A phenylalanine flanked by leucines and a methionine marked the helical binding site on the target, a nucleoid-associated protein of the YbaB/EbfC family from Actinomycetes. The binder was a 68-residue minibinder. All structures and outcomes described here were computed rather than measured.

Target sequence: MGATERPDVAAMRAYADELRQMFNRLQDEGLELHAKAKAVQVTETSPDGLVSVTVGARGELIRLDLDPRIYRRPDARALADTIAETARKAAAKAQENVMRILEPVIPADQFKAHLDGDVETVLARLADDMGGGR

Starting binder sequence: MSLREKAREAEEIARRSSNPRVRRELRRQLRLFRRFARRGDDLLARAVYRLMVPYAAVIQAIDEAERQ

Predicted complex (target, then binder):
Amino acid sequence: MGATERPDVAAMRAYADELRQMFNRLQDEGLELHAKAKAVQVTETSPDGLVSVTVGARGELIRLDLDPRIYRRPDARALADTIAETARKAAAKAQENVMRILEPVIPADQFKAHLDGDVETVLARLADDMGGGR
Amino acid sequence: MSLREKAREAEEIARRSSNPRVRRELRRQLRLFRRFARRGDDLLARAVYRLMVPYAAVIQAIDEAERQ
């Protein structure tokens, strides 16, 4: 069958330049954006207003506030479920805020690849494509 | 793969490059990777690593293509 075409050197050079420019943005902006991302805190309040959870940038629990009205209709299971759900919502919002802060240096599609799979696997596939075959 | 293992692989990639300009650039990238890793910035450290590997690969491919 037909011969495999050689890679386009101009396209490879453009890709290398793009990678270098993304690195330069990380170098120039990364420390400032890191400080902003590290400072993220999110407070989420349950719909009934009885539970407030504050989490940090990595979803770590910083503070839990419970309204004394929780004793009016005591239900430990319902309260525990509410706390857990409120904490999950807070952590999700914290992650969204971190992603938004870092977006200028990490494209959103690469954030999704990171969340959905091993970044190294994606890079390995790209390296295979650049190798041109066989 | 852990960040420590990625750092070792990145350092090896930089050391093995025969092109002085590429080696200098990869060392610059490795320094930033280490800075983020020391500060506990795993996401940013991984972002630098994600750029280093394909950069090294594409530059090697360019070098090979231009020699032929």
């Amino acid at each position: 069958m037909g011969a495999t075409e050689r890679p386009d050197v101009a396209a490879m050079r453009a890709y290398a330049d793009e990678l270098r420019q993304m690195f330069n943005r990380l170098q120039d902006e990364g420390l400032e954006l890191h400080a902003k991302a590290k400072a993220v805190q999110v407070t989420e309040t349950s719909p009934d207003g009885l539970v407030s959870v504050t989490v940090g940038a990595r979803g770590e629990l910083i503070r839990l506030d419970l309204d004394p009205r929780i004793y009016r209709r005591p239900d430990a299971r319902a309260l525990a479920d509410t706390i857990a759900e409120t904490a999950r919502k807070a952590a999700a919002k914290a992650q969204e805020n971190v992603m938004r802060i870092l977006e200028p240096v990490i494209p959103a599609d690469q954030f999704k690849a990171h969340l959905d799979g091993d970044v190294e696997t994606v890079l390995a596939r790209l390296a295979d494509d650049m190798g041109g075959g066989r | 793969m852990s960040l420590r293992e990625k750092a070792r692989e990145a350092e090896e990639i930089a050391r093995r490059s025969s092109n002085p300009r590429v080696r200098r650039e990869l060392r610059r990238q490795l320094r930033l990777f280490r800075r983020f890793a020391r500060r506990g910035d795993d996401l940013l450290a991984r972002a630098v690593y994600r750029l280093m590997v394909p950069y090294a690969a594409v530059i090697q491919a360019i070098d090979e293509a231009e020699r032929q």

The binder initially laid its second and third helices around that phenylalanine, target Phe23. Each design introduced substitutions into the running best binder and was compared with it.

## Design 1

The predicted effect of tyrosine 55 to glutamate on binding was negative. On the binder's third helix, tyrosine had packed against target Ala16 and Leu19. Glutamate kept Leu19 and formed a salt bridge with target Arg20, but lost Ala16. The charge pair apparently could not replace the ring's nonpolar cover.

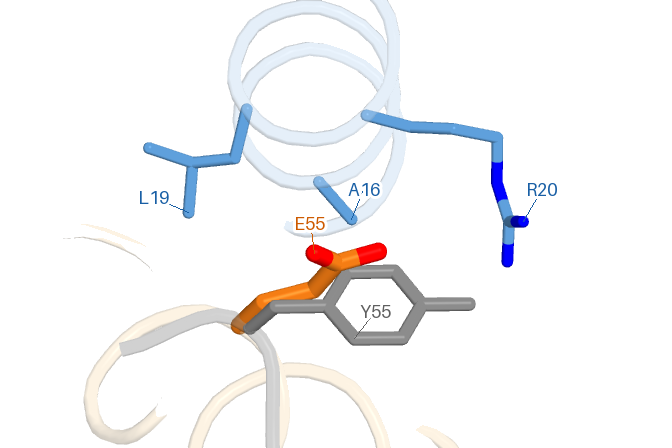
Tyrosine 55 to glutamate near target Ala16, Leu19 and Arg20, with the old side chain gray, the new one orange and target residues blue. Here and below, any dashes link polar atoms that lie close in one sampled model; the text follows the consensus of the predictions, so the two can differ.

## Design 2

With glutamate 25 to leucine, the binder was predicted to rank alongside the running best. This second-helix glutamate had rested against target Arg20, whereas leucine found no lasting partner and the pose shifted. The original contact seemed dispensable.

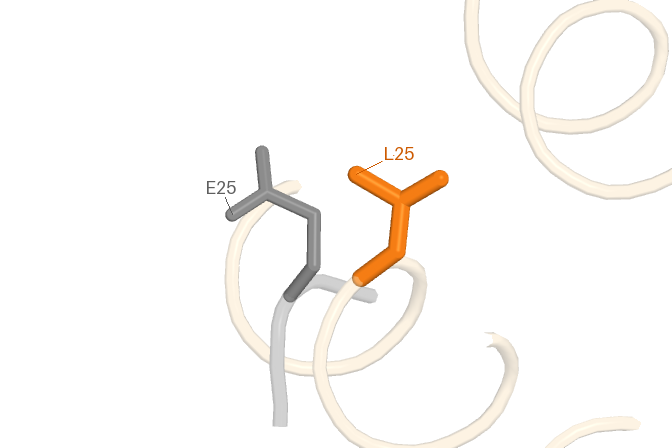
Glutamate 25 to leucine, with the old binder superposed on the new pose and no target residue near enough to draw.

## Design 3

Aspartate 41 to alanine brought a predicted gain in complex formation. In the loop between the second and third helices, aspartate had hydrogen-bonded to target His34. Alanine gave up that bond but still packed against the histidine, perhaps avoiding the cost of partly burying a charge. This became the running best.

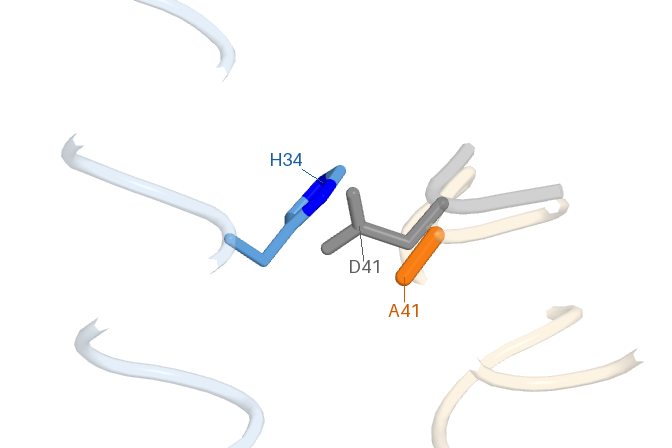
Aspartate 41 to alanine beside target His34.

## Design 4

In the variant combining alanine 61 to methionine and alanine 65 to leucine, the modelled interaction was preserved. Both alanines, late in the third helix, had only grazed the target. Met61 reached target Met12 and Leu65 reached target Val9, but extra packing at this edge appeared to add little.

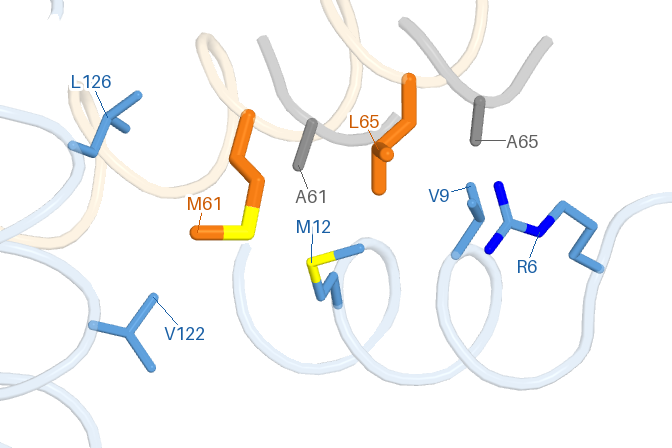
Alanine 61 to methionine and alanine 65 to leucine near target Arg6, Val9 and Met12.

## Design 5

Leucine 51 to methionine with valine 53 to tryptophan was predicted to be affinity-neutral. In the middle of the third helix, methionine kept leucine's contacts with target Met22 and Phe23 and added Leu19. Tryptophan lost valine's contact with target Leu126, and binder Arg28 lost its hydrogen bonds. Gains and losses may have cancelled.

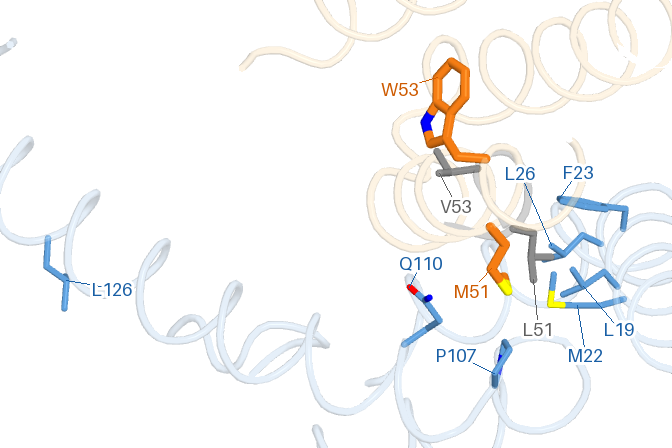
Leucine 51 to methionine and valine 53 to tryptophan near target Leu19, Met22, Phe23 and Leu126.

## Design 6

According to the prediction, lysine 6 to tyrosine left the binder no better or worse at holding the target. The first-helix lysine had formed a salt bridge with target Glu120, while tyrosine made no persistent contact. That bridge probably contributed little.

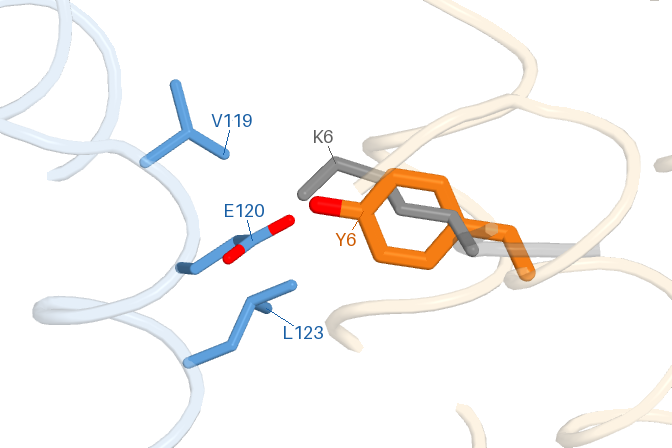
Lysine 6 to tyrosine near target Val119, Glu120 and Leu123.

## Design 7

The computed effect of leucine 51 to glutamine on binding was neutral. Glutamine retained target Met22 but lost Phe23, while binder Pro54 gained contact with target Tyr15. The contacts did not explain why a polar group was tolerated in such nonpolar surroundings.

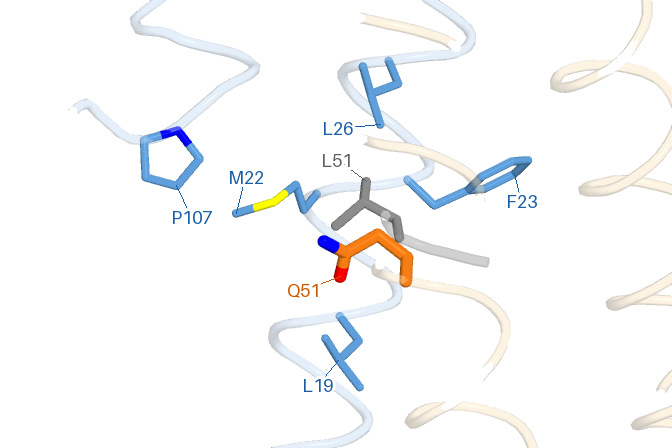
Leucine 51 to glutamine near target Leu19, Met22 and Phe23.

## Design 8

With arginine 28 to lysine and leucine 44 to phenylalanine, the binder was expected to rank below the running best. On the second helix, lysine lost arginine's hydrogen bonds to target Asn24 and Gln27. Early in the third, phenylalanine kept target Gly30, Leu102 and Ile106 and added Leu26 and His34. The pose shifted, possibly to accommodate the ring, but either substitution could have been responsible.

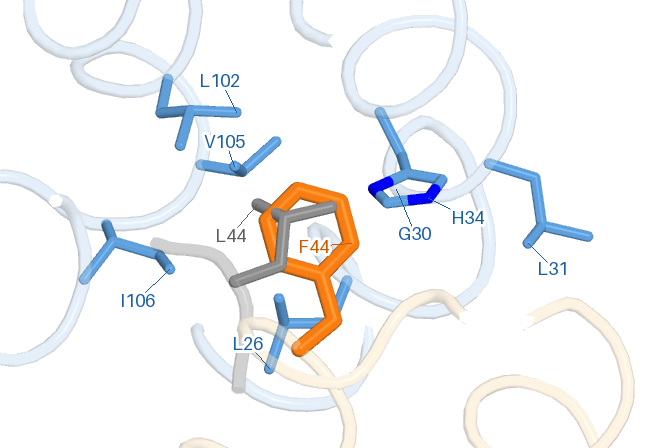
Leucine 44 to phenylalanine among target Leu26, Gly30, His34, Leu102 and Ile106.

## Design 9

Leucine 32 to tyrosine with alanine 65 to isoleucine made no predicted difference to complex formation. On the second helix, tyrosine kept target Gln27 and exchanged Leu26 for Phe23. Isoleucine packed against target Val9 and Met12, so added bulk at position 65 again brought no evident benefit.

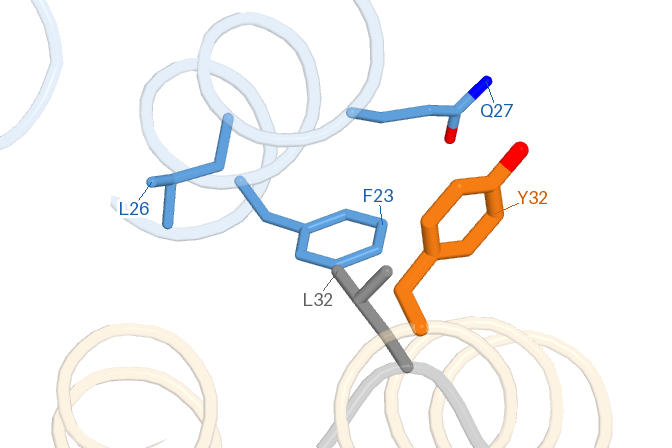
Leucine 32 to tyrosine near target Phe23, Leu26 and Gln27.

## Design 10

In the glutamate 66 to leucine variant, the predicted interaction was maintained. Near the binder's end, glutamate had paired with target Arg13 but also lain close to the like-charged target Glu5. Leucine packed against target Val9 instead, plausibly shedding attraction and repulsion together.

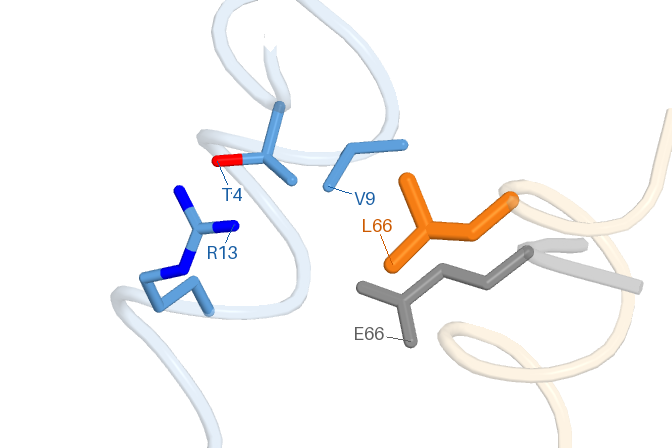
Glutamate 66 to leucine near target Val9 and Arg13.

## Design 11

Arginine 50 to alanine with proline 54 to alanine was computed to be affinity-enhancing. Arginine had formed a salt bridge with target Asp109 and packed against Gln110, whereas Ala50 touched target His114. Ala54 kept proline's contact with target Leu19. The pose shifted, bringing binder Ala47 and Leu51 against target Phe111.

Removing a long side chain may have allowed closer seating, and replacing proline may have regularized the third helix, but the contributions were not separated. The pair was carried forward.

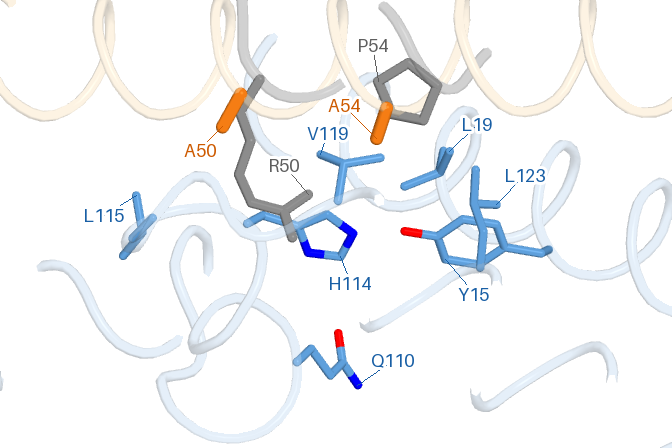
Arginine 50 to alanine and proline 54 to alanine near target Leu19, Gln110 and His114.

## Design 12

In the prediction, arginine 39 to glutamate with isoleucine 62 to leucine left the binder's hold unchanged. Position 39, ending the second helix, packed against target Leu31 with either charge, suggesting that charge mattered little there. Leu62 kept target Met12 and Arg13 and added Val9.

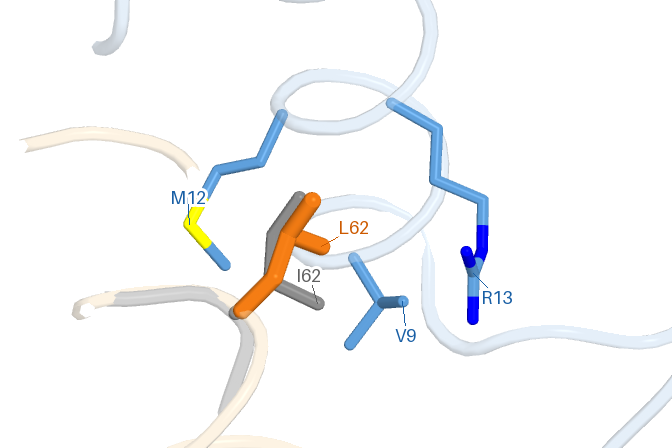
Isoleucine 62 to leucine near target Val9, Met12 and Arg13.

## Design 13

The predicted effect of leucine 32 to tyrosine with phenylalanine 36 to lysine was strongly negative. Leu32 had covered target Phe23, Leu26 and Gln27, and Phe36, a turn further along, target Leu26 and Leu31. The variant could not be placed reliably. Since Tyr32 had been tolerated in design 9, a charge facing the leucines was the likelier cause, although Lys36 was never tested alone.

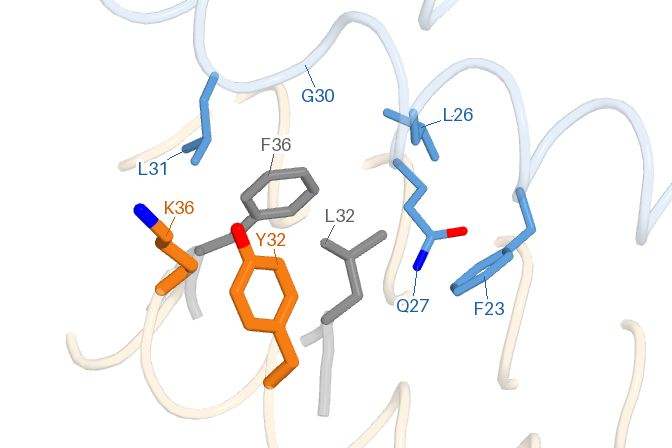
Leucine 32 to tyrosine and phenylalanine 36 to lysine, superposed on the earlier design's pose near target Phe23, Leu26, Gln27 and Leu31.

## Design 14

With arginine 39 to methionine and alanine 47 to phenylalanine, the binder ranked level with the running best in predicted binding. Methionine kept target Leu31 and added His34. On the third helix, phenylalanine retained target Leu26 and Ile106 but exchanged Phe111 for Gln110. Position 47 seemed to have room for a ring without clearly profiting from it.

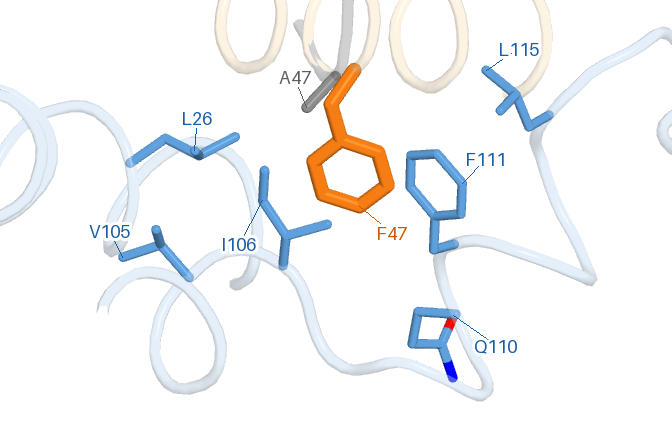
Alanine 47 to phenylalanine near target Leu26, Ile106, Gln110 and Phe111.

## Design 15

Phenylalanine 36 to leucine with leucine 44 to arginine caused a large predicted loss in complex formation, leaving no trustworthy binding arrangement. Phe36 had covered target Leu26 and Leu31, and Leu44 had fitted against target Gly30, His34 and Ile106. A smaller side chain and a new charge may both have disrupted this largely nonpolar patch.

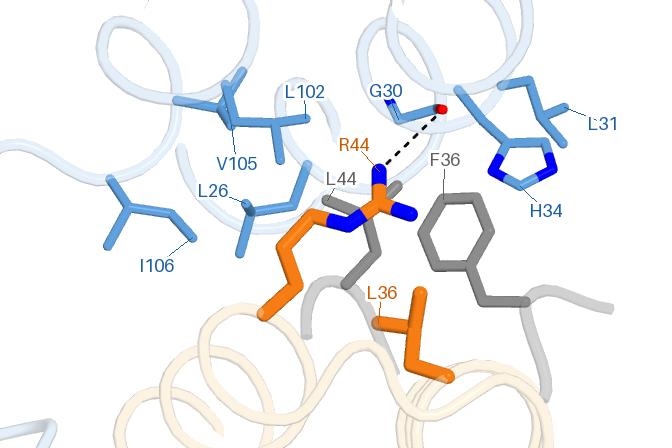
Phenylalanine 36 to leucine and leucine 44 to arginine near target Leu26, Gly30, Leu31, His34 and Ile106.

## Design 16

In the alanine 47 to glycine variant, the modelled interaction was weakened. Alanine's methyl group had packed against target Leu26, Ile106 and Phe111, whereas glycine only brushed Phe111. Binder Arg28 and Leu32 also lost target Phe23. Glycine probably left a gap and made the helix less stable.

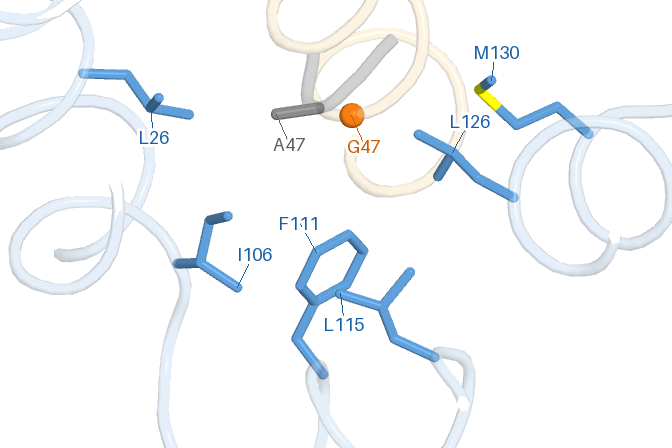
Alanine 47 to glycine near target Leu26, Ile106 and Phe111.

## Design 17

Arginine 28 to tyrosine with leucine 44 to methionine was predicted to reduce affinity. Tyrosine kept a hydrogen bond to target Gln27 but lost Asn24 and Phe23. Methionine kept target Gly30 and His34 and traded Ile106 for Leu102, while binder Ala47 lost target Phe111. Looser packing was a possible cause, though neither substitution was isolated.

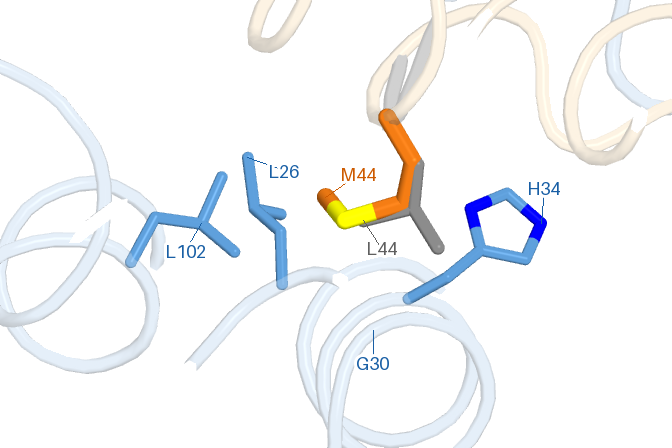
Leucine 44 to methionine near target Leu26, Gly30, His34 and Leu102, with the old binder superposed on the new pose.

## Design 18

By the prediction, arginine 28 to lysine neither tightened nor loosened the binder's hold. Lysine still packed against target Phe23, but lost the hydrogen bonds to Asn24 and Gln27 and the unfavorable proximity to Arg20. Those bonds thus appeared dispensable, pointing toward Phe44 as the problem in design 8, albeit in a different background.

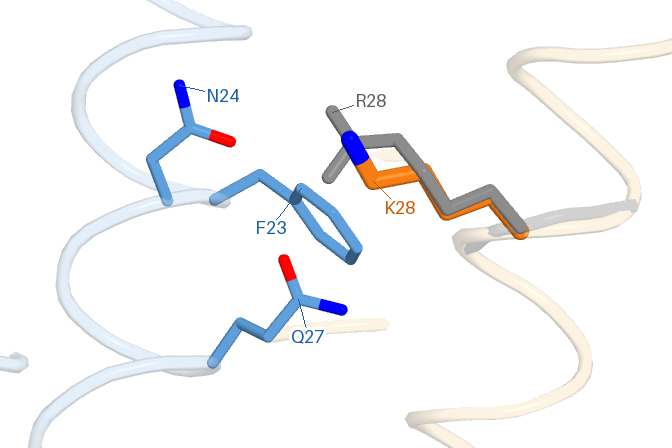
Arginine 28 to lysine near target Phe23, Asn24 and Gln27.

## Design 19

The predicted effect of alanine 47 to glutamine with leucine 51 to isoleucine was positive. Glutamine kept target Leu26 and Ile106 and hydrogen-bonded to Gln110 and His114. Isoleucine kept target Met22 and Phe23 and added Leu19. Both lost target Phe111, which binder Leu43 now contacted. Glutamine plausibly suited this boundary between nonpolar and polar surface, although the gain belonged to the pair, which was retained.

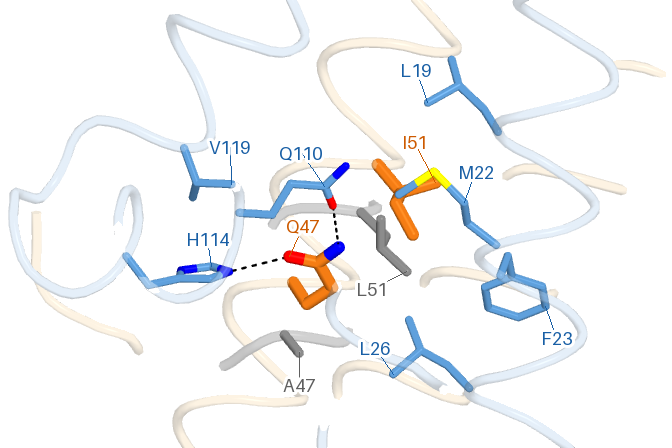
Alanine 47 to glutamine and leucine 51 to isoleucine near target Leu19, Met22, Phe23, Leu26, Gln110 and His114.

## The final design and the target's preferences

Design 19 was the overall best, with a confidently modelled interface and predicted binding far better than the start. It carried binder Ala41, Gln47, Ala50, Ile51 and Ala54.

Final binder sequence: MSLREKAREAEEIARRSSNPRVRRELRRQLRLFRRFARRGADLLARQVYAIMVAYAAVIQAIDEAERQ

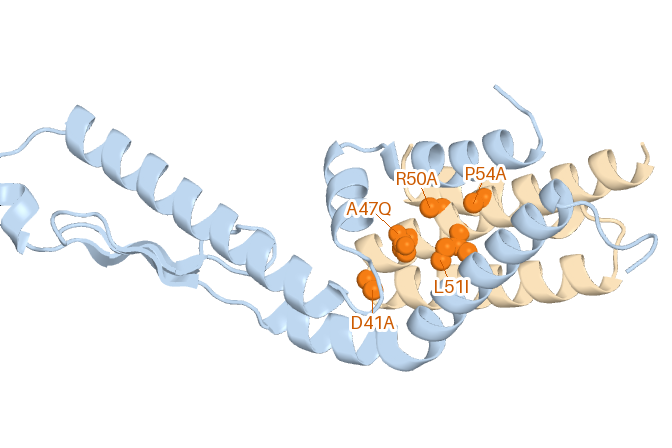
The final complex, with the target pale blue, the binder pale orange and side chains differing from the start as orange spheres.

The predictions favored nonpolar cover along the target helix bearing Leu19, Phe23, Leu26 and Leu31, supplied by binder Leu32, Phe36, Leu44, Ile51 and Tyr55. Positions 32 and 51 tolerated alternatives, whereas every design altering Phe36 or Leu44 fared worse, always alongside another substitution. Alanine was preferred at 41, as were alanines together at 50 and 54. Position 47 needed a side chain, and glutamine, paired with Ile51, did best while reaching target Gln110 and His114.

Peripheral salt bridges and added bulk near the binder's end made little predicted difference. The predictions argued against glycine at 47, glutamate at 55 and, less directly, positive charge at 36 or 44.